# Mutating a nanobody against a DUF982 protein

The target is a DUF982 domain-containing protein from Hyphomicrobiales, possibly a single domain of it.

Target sequence: MSKRYHERWKRPVTVQLPSHGMQIVGSTHDAAECLMELWLPKDTSRAYDEALRVCLAVYDGEEPPEAARSAFVAAAAAAAIPYDQ

Starting nanobody, numbered sequentially along the chain: QVQLQESGGGLVQAGGSLRLSCAASGTIFDINVMGWYRQAPGKQREWVAGITRSGFTIYADFVKGRFTISRDNAKNTVFLQMNSLKPEDTAVYYCNRMTPFGRPSPGPWGKGTQVTVSS

Backbone model:
Amino acid sequence: MSKRYHERWKRPVTVQLPSHGMQIVGSTHDAAECLMELWLPKDTSRAYDEALRVCLAVYDGEEPPEAARSAFVAAAAAAAIPYDQ
Amino acid sequence: QVQLQESGGGLVQAGGSLRLSCAASGTIFDINVMGWYRQAPGKQREWVAGITRSGFTIYADFVKGRFTISRDNAKNTVFLQMNSLKPEDTAVYYCNRMTPFGRPSPGPWGKGTQVTVSS
């Protein structure tokens, strides 16, 4: 819905996913794809759920893109995924 | 190797309720957000609701408050409780893994379950 869903973050986040290797995540859209298509199995953390919620909120125009970046980093941290922010 | 079996549809009058079920097999249930979609005749399939493995739920704007998605991870089953049904809810309902917003759903799809709401 929101055009800001694809807006590039000021700095991308790089994550090292167990099954998909290094991913460069530069937008809310990239973060949502990573969380929904590439993420480690059976993640039940609240940080994962929050990152997904914020990505949807950006899509709906209710949150700024940088909020999705922050939530995505928190999800990576909670899952013990190596990242460079 | 993923099998999706939707059930629980039927004919109800406006204002009525239905509970849909989806039995999923294979690895789809292990790592993905699960969702419900619907397709009315002559229209594109549209997202209805999604749920994470921990039970966090998300809904399309048009159904929030009337429908409740839930899942039973031990039984690999997803449910959609549909209340206050309207004629515009008439569609075939499908479950699948949820894809990122703005992306086409990937398939494969089950046969779906028909929901018909009479005025």

All structures and binding effects here are computed from modelled interfaces, not measured.

## 1. Would F29Y+T99Y+F101P be predicted to mature affinity?

The binder's Phe29 in CDR1 has no steady target contact. In CDR3, Thr99 grazes target Met36 and Glu37, while Phe101 rests on target Leu56 and Tyr59.

Yes, predicted affinity rises sharply, and this becomes the baseline. The new residues keep much the same contacts. Elsewhere, binder Arg53 reaches target Thr44, and binder Arg103 gains a salt bridge to target Glu37. These may help, but no single mutation can take the credit.

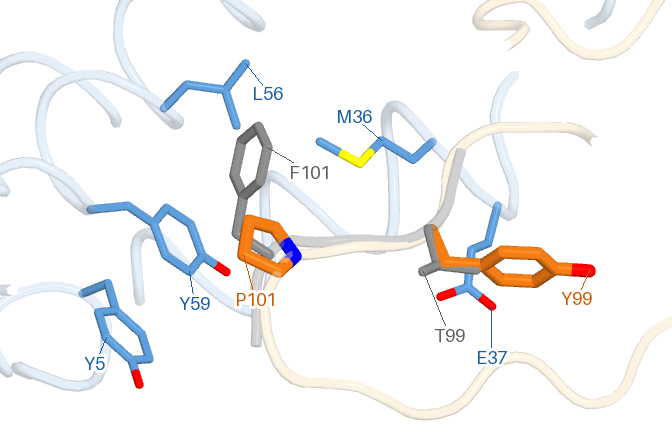
F101P and T99Y beside target Met36, Glu37, Leu56 and Tyr59, with old side chains gray, new ones orange and target residues blue. These views use one predicted model apiece and draw its polar contacts as dashes; only those that persist from model to model count as bonds in the text.

## 2. Is predicted binding better after N32K, or not?

Asn32 in the binder's CDR1 hydrogen-bonds to the backbone of target Leu40, Lys42 and Asp43, and lies against Asp43 and Tyr48.

It is predicted to be worse, so the baseline stands. Lysine finds no steady contact, probably because its long, flexible chain cannot reproduce the short amide's hydrogen bonds.

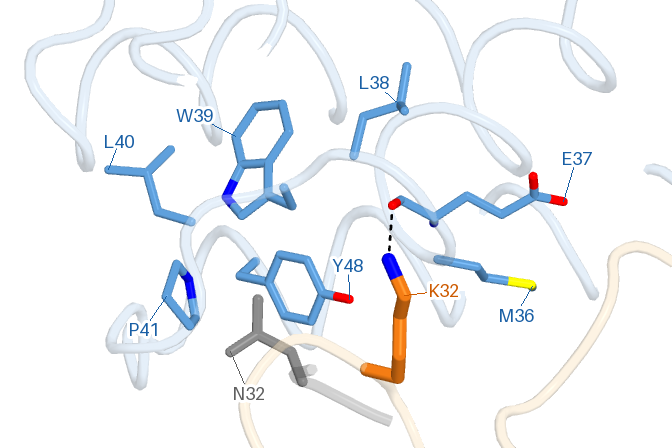
N32K near target Leu40, Pro41 and Tyr48.

## 3. D30P+V33L+P100E: keep or toss, for predicted binding?

In the binder's CDR1, Asp30 shares a backbone hydrogen bond with target Lys42, and Val33 touches target Tyr48 and Leu52. Binder Pro100 sits on target Ala32, Glu33, Met36 and Glu37.

Toss; predicted binding worsens. The pose shifts: Pro30 loses contact, Leu33 meets target Met36, and Glu100 hydrogen-bonds to target His6 and His29. Binder Thr52 and Ser54 lose their hydrogen bonds to target Asp49. Glutamate may be unwelcome beside two target acids, though it is not tested alone.

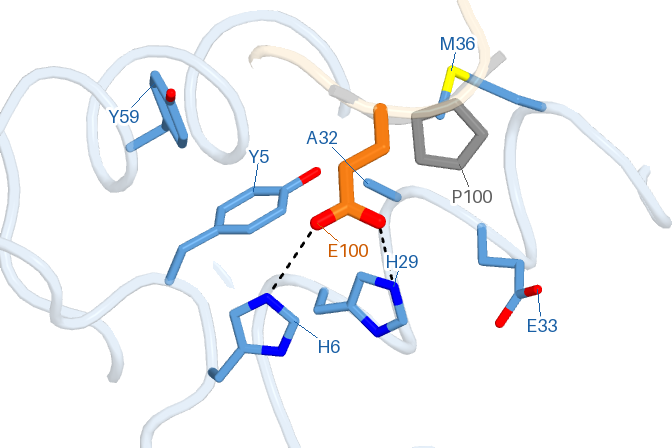
P100E among target Tyr5, His6, His29 and Glu33.

## 4. Would I31V+P101F count as affinity-maturing in the model?

Ile31 in the binder's CDR1 brushes target Met36, and Pro101 in CDR3 lies on target Leu56 and Tyr59.

Yes, predicted affinity improves, and both mutations join the baseline. Val31 only skims target Pro41. The restored Phe101 contacts target Tyr5, Met36, Cys55, Leu56 and Tyr59, and its backbone hydrogen-bonds to Tyr5. An aromatic ring plausibly covers this hydrophobic patch better than proline, although the valine may contribute too.

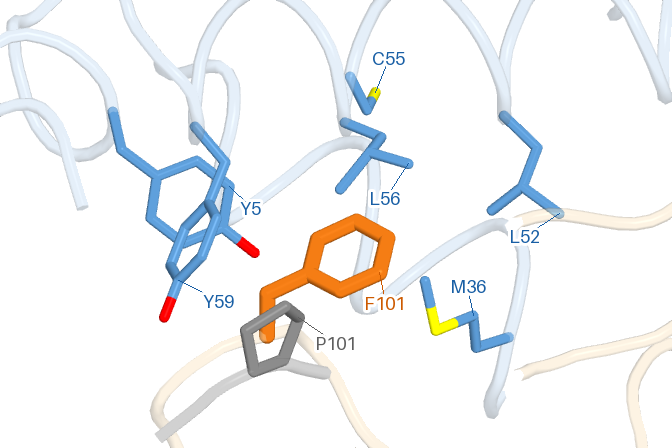
P101F with target Tyr5, Met36, Cys55, Leu56 and Tyr59.

## 5. Is modelled binding better after P100L, or not?

The binder's Pro100 now rests against target Glu33 and Glu37.

Modelled binding is worse, and the baseline stays. Leucine touches target His29 and Glu33, while binder Phe101 loses its hydrogen bond to target Tyr5 and binder Arg103 its salt bridge to target Glu33. Proline's rigid ring may hold CDR3 in a shape that serves its neighbors.

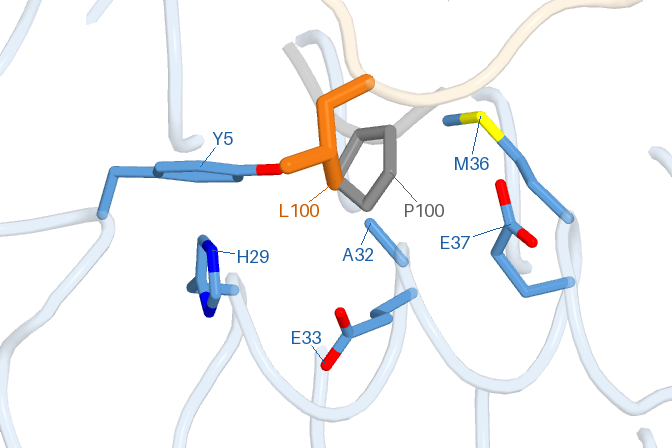
P100L beside target His29, Glu33 and Glu37.

## 6. N32I+V33M+T52Y: keep or toss, going by the predictions?

Binder Asn32 hydrogen-bonds to the backbone of target Leu40 and Pro41, and binder Val33 touches target Tyr48 and Leu52. Thr52 in CDR2 hydrogen-bonds to target Asp49.

Toss; predicted binding falls steeply. The model cannot place this binder reliably, so there are no new contacts to read. Added bulk and lost hydrogen bonds are both plausible causes.

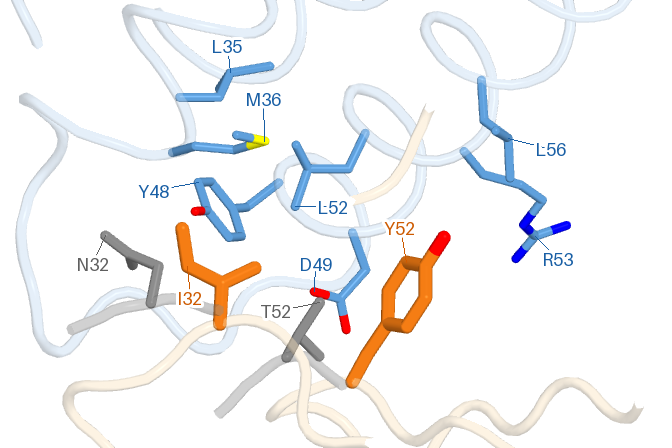
N32I and T52Y near target Tyr48, Asp49 and Leu52.

## 7. Would V33L+F101L be expected to mature affinity?

Binder Val33 leans on target Tyr48 and Leu52, while binder Phe101 spans the patch around target Tyr5, Leu56 and Tyr59.

No, predicted affinity erodes badly, and the pair is dropped. No trustworthy pose emerges. Both mutations stay hydrophobic, which suggests that shape matters at one or both positions.

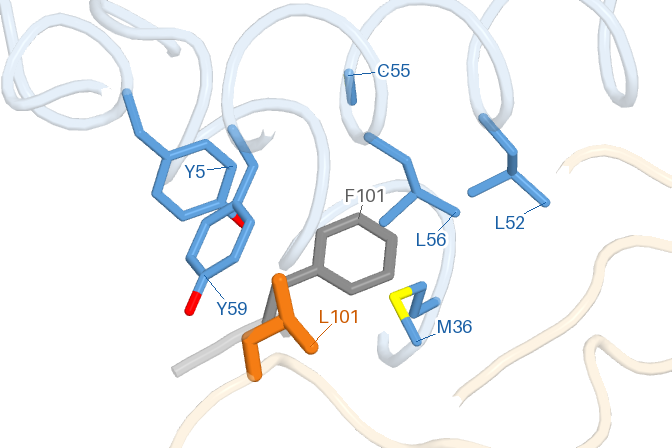
F101L with target Tyr5, Met36, Leu56 and Tyr59.

## 8. Is predicted binding better after Y59L, or not?

The binder's own Tyr59, in CDR2, makes only glancing contact with target Leu56.

The prediction is worse, leaving the baseline unchanged. Leucine has no steady target contact, and binder Phe101 loses its hydrogen bond to target Tyr5. The direct contacts explain little; the tyrosine may support the binder's own structure.

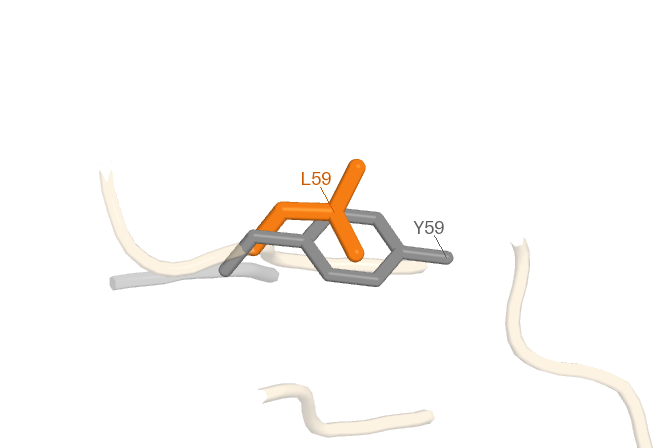
Y59L, with no target residue near enough to be drawn.

## 9. N32G+Y59F+P100L: keep or toss, for modelled binding?

Binder Asn32 holds the backbone of target Leu40 and Pro41, binder Tyr59 grazes target Leu56, and binder Pro100 touches target Glu33 and Glu37.

Toss; modelled binding is far worse, with no dependable pose. P100L already hurts alone, and glycine may add to the damage by loosening CDR1.

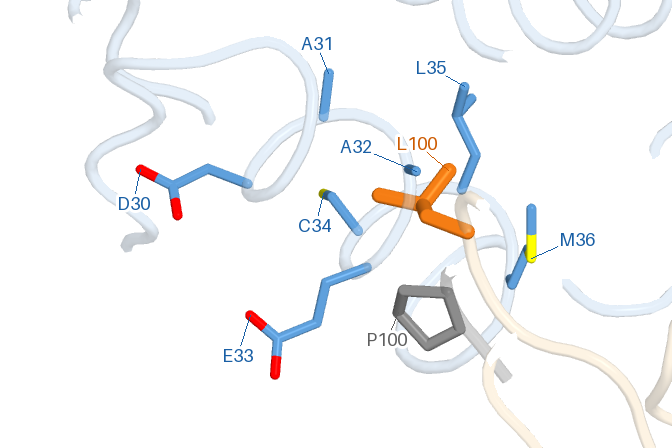
P100L near target Ala32, Glu33 and Met36, with the variant laid onto the earlier design's pose.

## 10. Would Y99R+F101A+R103Y be predicted to mature affinity?

In the binder's CDR3, Tyr99 skims target Met36 and Glu37, Phe101 covers the hydrophobic patch, and Arg103 forms salt bridges with target Glu33 and Glu37.

No, predicted affinity drops sharply, and the baseline holds. Arg99 does pair with target Glu37, and Tyr103 hydrogen-bonds to target Glu33, but Ala101 reaches only target Tyr59. The new polar contacts apparently cannot repay the lost ring and Arg103 salt bridges.

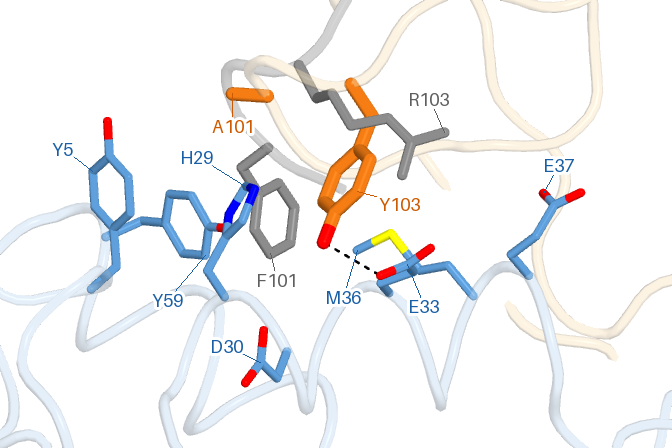
F101A and R103Y with target Tyr5, His29, Glu33, Glu37 and Tyr59.

## 11. Is computed binding better after F56D, or not?

Phe56 in the binder's CDR2 lies against target Asp49 and Arg53.

Better, yes, in the prediction, and Asp56 enters the baseline. It stays against target Arg53, where a negative charge plausibly suits, though no salt bridge is seen. The pose also shifts: binder Asn32 trades its hydrogen bonds to the target backbone for one to target Tyr48, binder Val33 meets target Met36, and binder Arg53 hydrogen-bonds to the backbone of target Asp43. The gain may owe as much to this reseating as to charge.

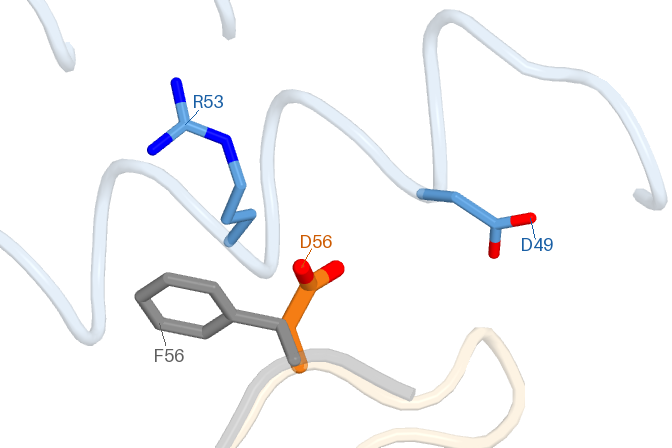
F56D beside target Asp49 and Arg53, with the old binder laid onto the new pose.

## 12. T52S+D56G+Y99T: keep or toss, for predicted binding?

The binder's Thr52 now touches target Leu52, its Asp56 target Arg53, and its Tyr99 target Glu37.

Either; predicted binding is about the same, so the baseline stays. In another shifted pose, Ser52 hydrogen-bonds to target Asp49, while Gly56 and Thr99 make only faint contact. Binder Asn32 swaps target Tyr48 for the backbone of Leu35 and Trp39. Gains and losses may cancel, and none of the three replaced side chains looks indispensable.

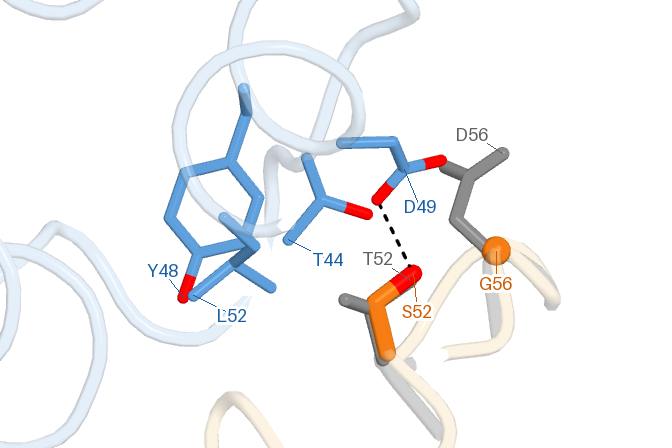
T52S and D56G near target Tyr48, Asp49 and Leu52, with the old binder laid onto the new pose.

## 13. Would R53L+S54K+R103T count as affinity-maturing in the model?

In the binder's CDR2, Arg53 forms a salt bridge with target Asp49 and contacts Asp43 and Tyr48, while Ser54 also touches Asp49. Binder Arg103 pairs with target Glu33.

No, predicted affinity is far lower, and the set is discarded. The model settles on no convincing pose. Removing two arginines that face target acids is a likely cause, though their shares cannot be separated.

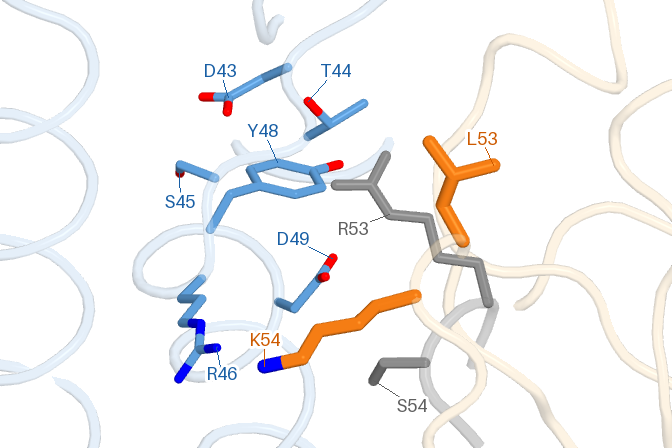
R53L and S54K near target Asp43, Tyr48 and Asp49.

## 14. Is predicted binding better after F101L, or not?

In the current pose, binder Phe101 contacts target Tyr5 and Tyr59.

It is predicted to be far worse, so phenylalanine stays. Leucine keeps only target Tyr59, and binder Tyr99 slips off target Glu37. This isolated change suggests that a broad, flat ring spans the two tyrosines as a branched chain cannot. It could also account for much of the loss in step 7.

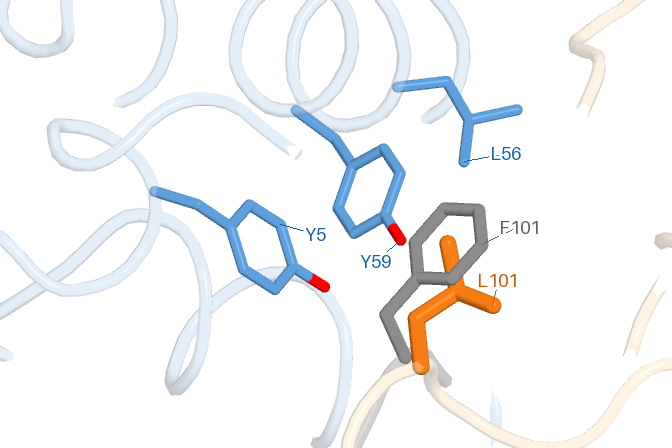
F101L with target Tyr5, Leu56 and Tyr59.

## 15. N32P: keep or toss, going by the predictions?

Binder Asn32 now lies against target Tyr48 and hydrogen-bonds to it.

Keep; predicted binding improves, and Pro32 joins the baseline. It settles on target Met36, although binder Val33 loses target Leu52. A compact, nonpolar ring suits methionine and may stiffen CDR1. Asparagine's hydrogen bonds to the target backbone are already gone in this pose, so replacing it may cost less than in step 2.

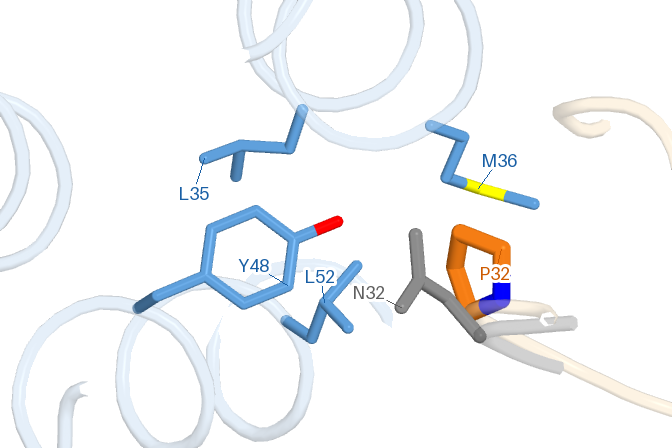
N32P near target Met36, Tyr48 and Leu52.

## 16. Would P32E+S54E+P100V be expected to mature affinity?

Binder Pro32 rests on target Met36, binder Ser54 on target Asp49, and binder Pro100 on target Ala32, Glu33, Met36 and Glu37.

No, predicted affinity falls a long way, and the baseline remains. No reliable pose is found. Losing two prolines may loosen the loops, and Glu54 could be repelled by target Asp49.

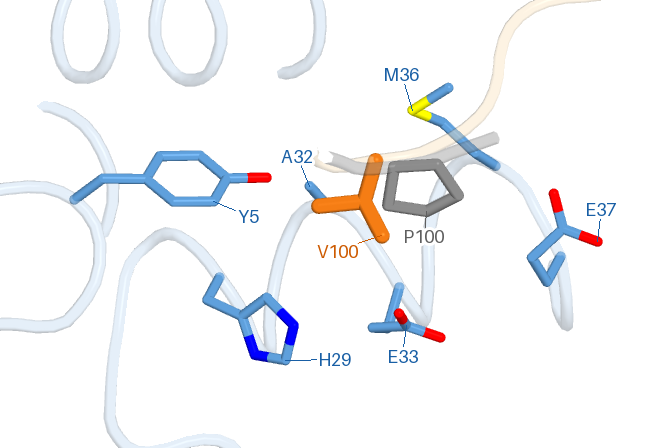
P100V near target Ala32, Glu33, Met36 and Glu37, with the variant laid onto the earlier design's pose.

## 17. Is modelled binding better after S54Y+D56W+F101S, or not?

The binder's Ser54 touches target Asp49, its Asp56 target Arg53, and its Phe101 target Tyr5 and Tyr59.

Modelled binding is much worse, and none is kept. Tyr54 hydrogen-bonds to target Asp49, and Trp56 spreads over target Arg53, Leu56 and Ala57. Ser101, however, only grazes the target, and binder Pro32 leaves target Met36. Extra contact in CDR2 apparently cannot replace the CDR3 ring.

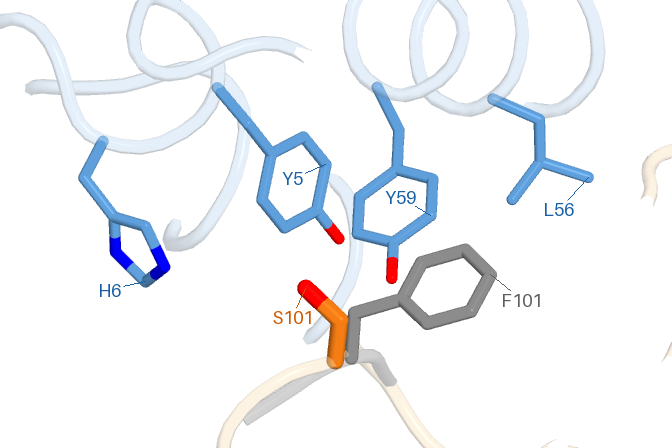
F101S with target Tyr5, His6, Leu56 and Tyr59.

## 18. Y29G+F101Q: keep or toss, for computed binding?

Binder Tyr29 brushes target Thr44, and binder Phe101 lies against target Tyr5 and Tyr59.

Toss; computed binding worsens greatly. Gly29 has no steady contact. Gln101 touches target Met1, Tyr5 and Tyr59 and makes a backbone hydrogen bond to His29, while binder Pro100 loses target Ala32. A polar amide probably replaces the ring poorly despite these contacts, though the glycine may share the blame.

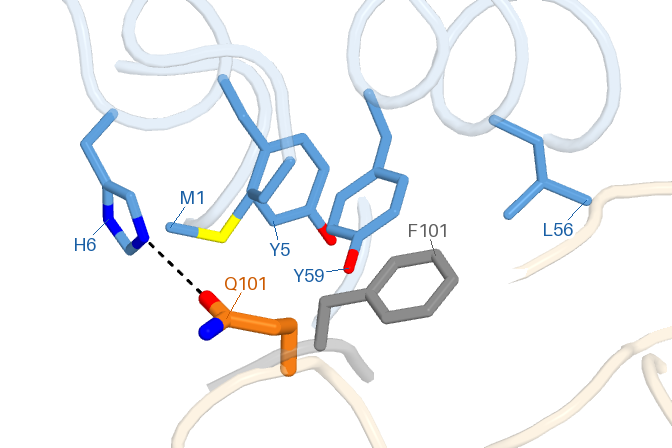
F101Q with target Met1, Tyr5 and Tyr59.

## What does this target want from a binder?

The best design comes from step 15 and carries F29Y+I31V+N32P+F56D+T99Y. It is predicted to bind far better than the start, with a confidently modelled interface.

Final sequence: QVQLQESGGGLVQAGGSLRLSCAASGTIYDVPVMGWYRQAPGKQREWVAGITRSGDTIYADFVKGRFTISRDNAKNTVFLQMNSLKPEDTAVYYCNRMYPFGRPSPGPWGKGTQVTVSS

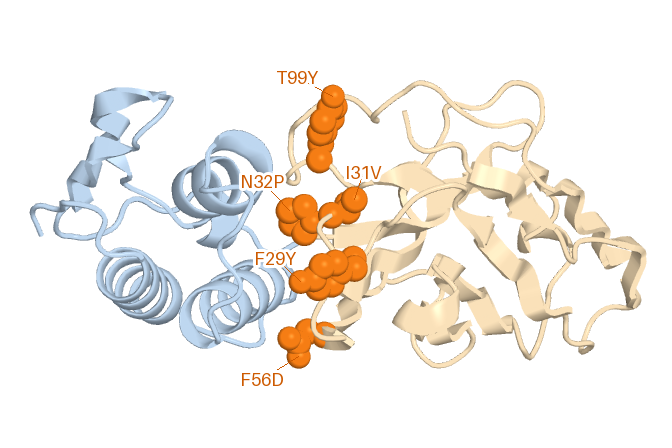
The final complex, with the target pale blue, the binder pale orange and side chains that differ from the start as orange spheres.

The predictions favor an aromatic ring at binder position 101, against target Tyr5 and Tyr59. Proline there is part of an early gain, but every variant with leucine, alanine, serine or glutamine fares far worse. They also favor compact, nonpolar residues over target Met36: binder Pro32, Val33 and Pro100.

Positive side chains meet the target's acids. Binder Arg53 pairs with target Asp49, Arg97 with Glu37, Arg103 with Glu33, and framework Lys64 with Asp60, though none is tested alone. Facing target Arg53, binder position 56 does better with aspartate than phenylalanine.

The predictions argue against losing the Phe101 ring, replacing Pro100 or the binder's Tyr59, and putting lysine at binder position 32. More tentatively, they disfavor stripping the arginines or placing acids beside the target's own.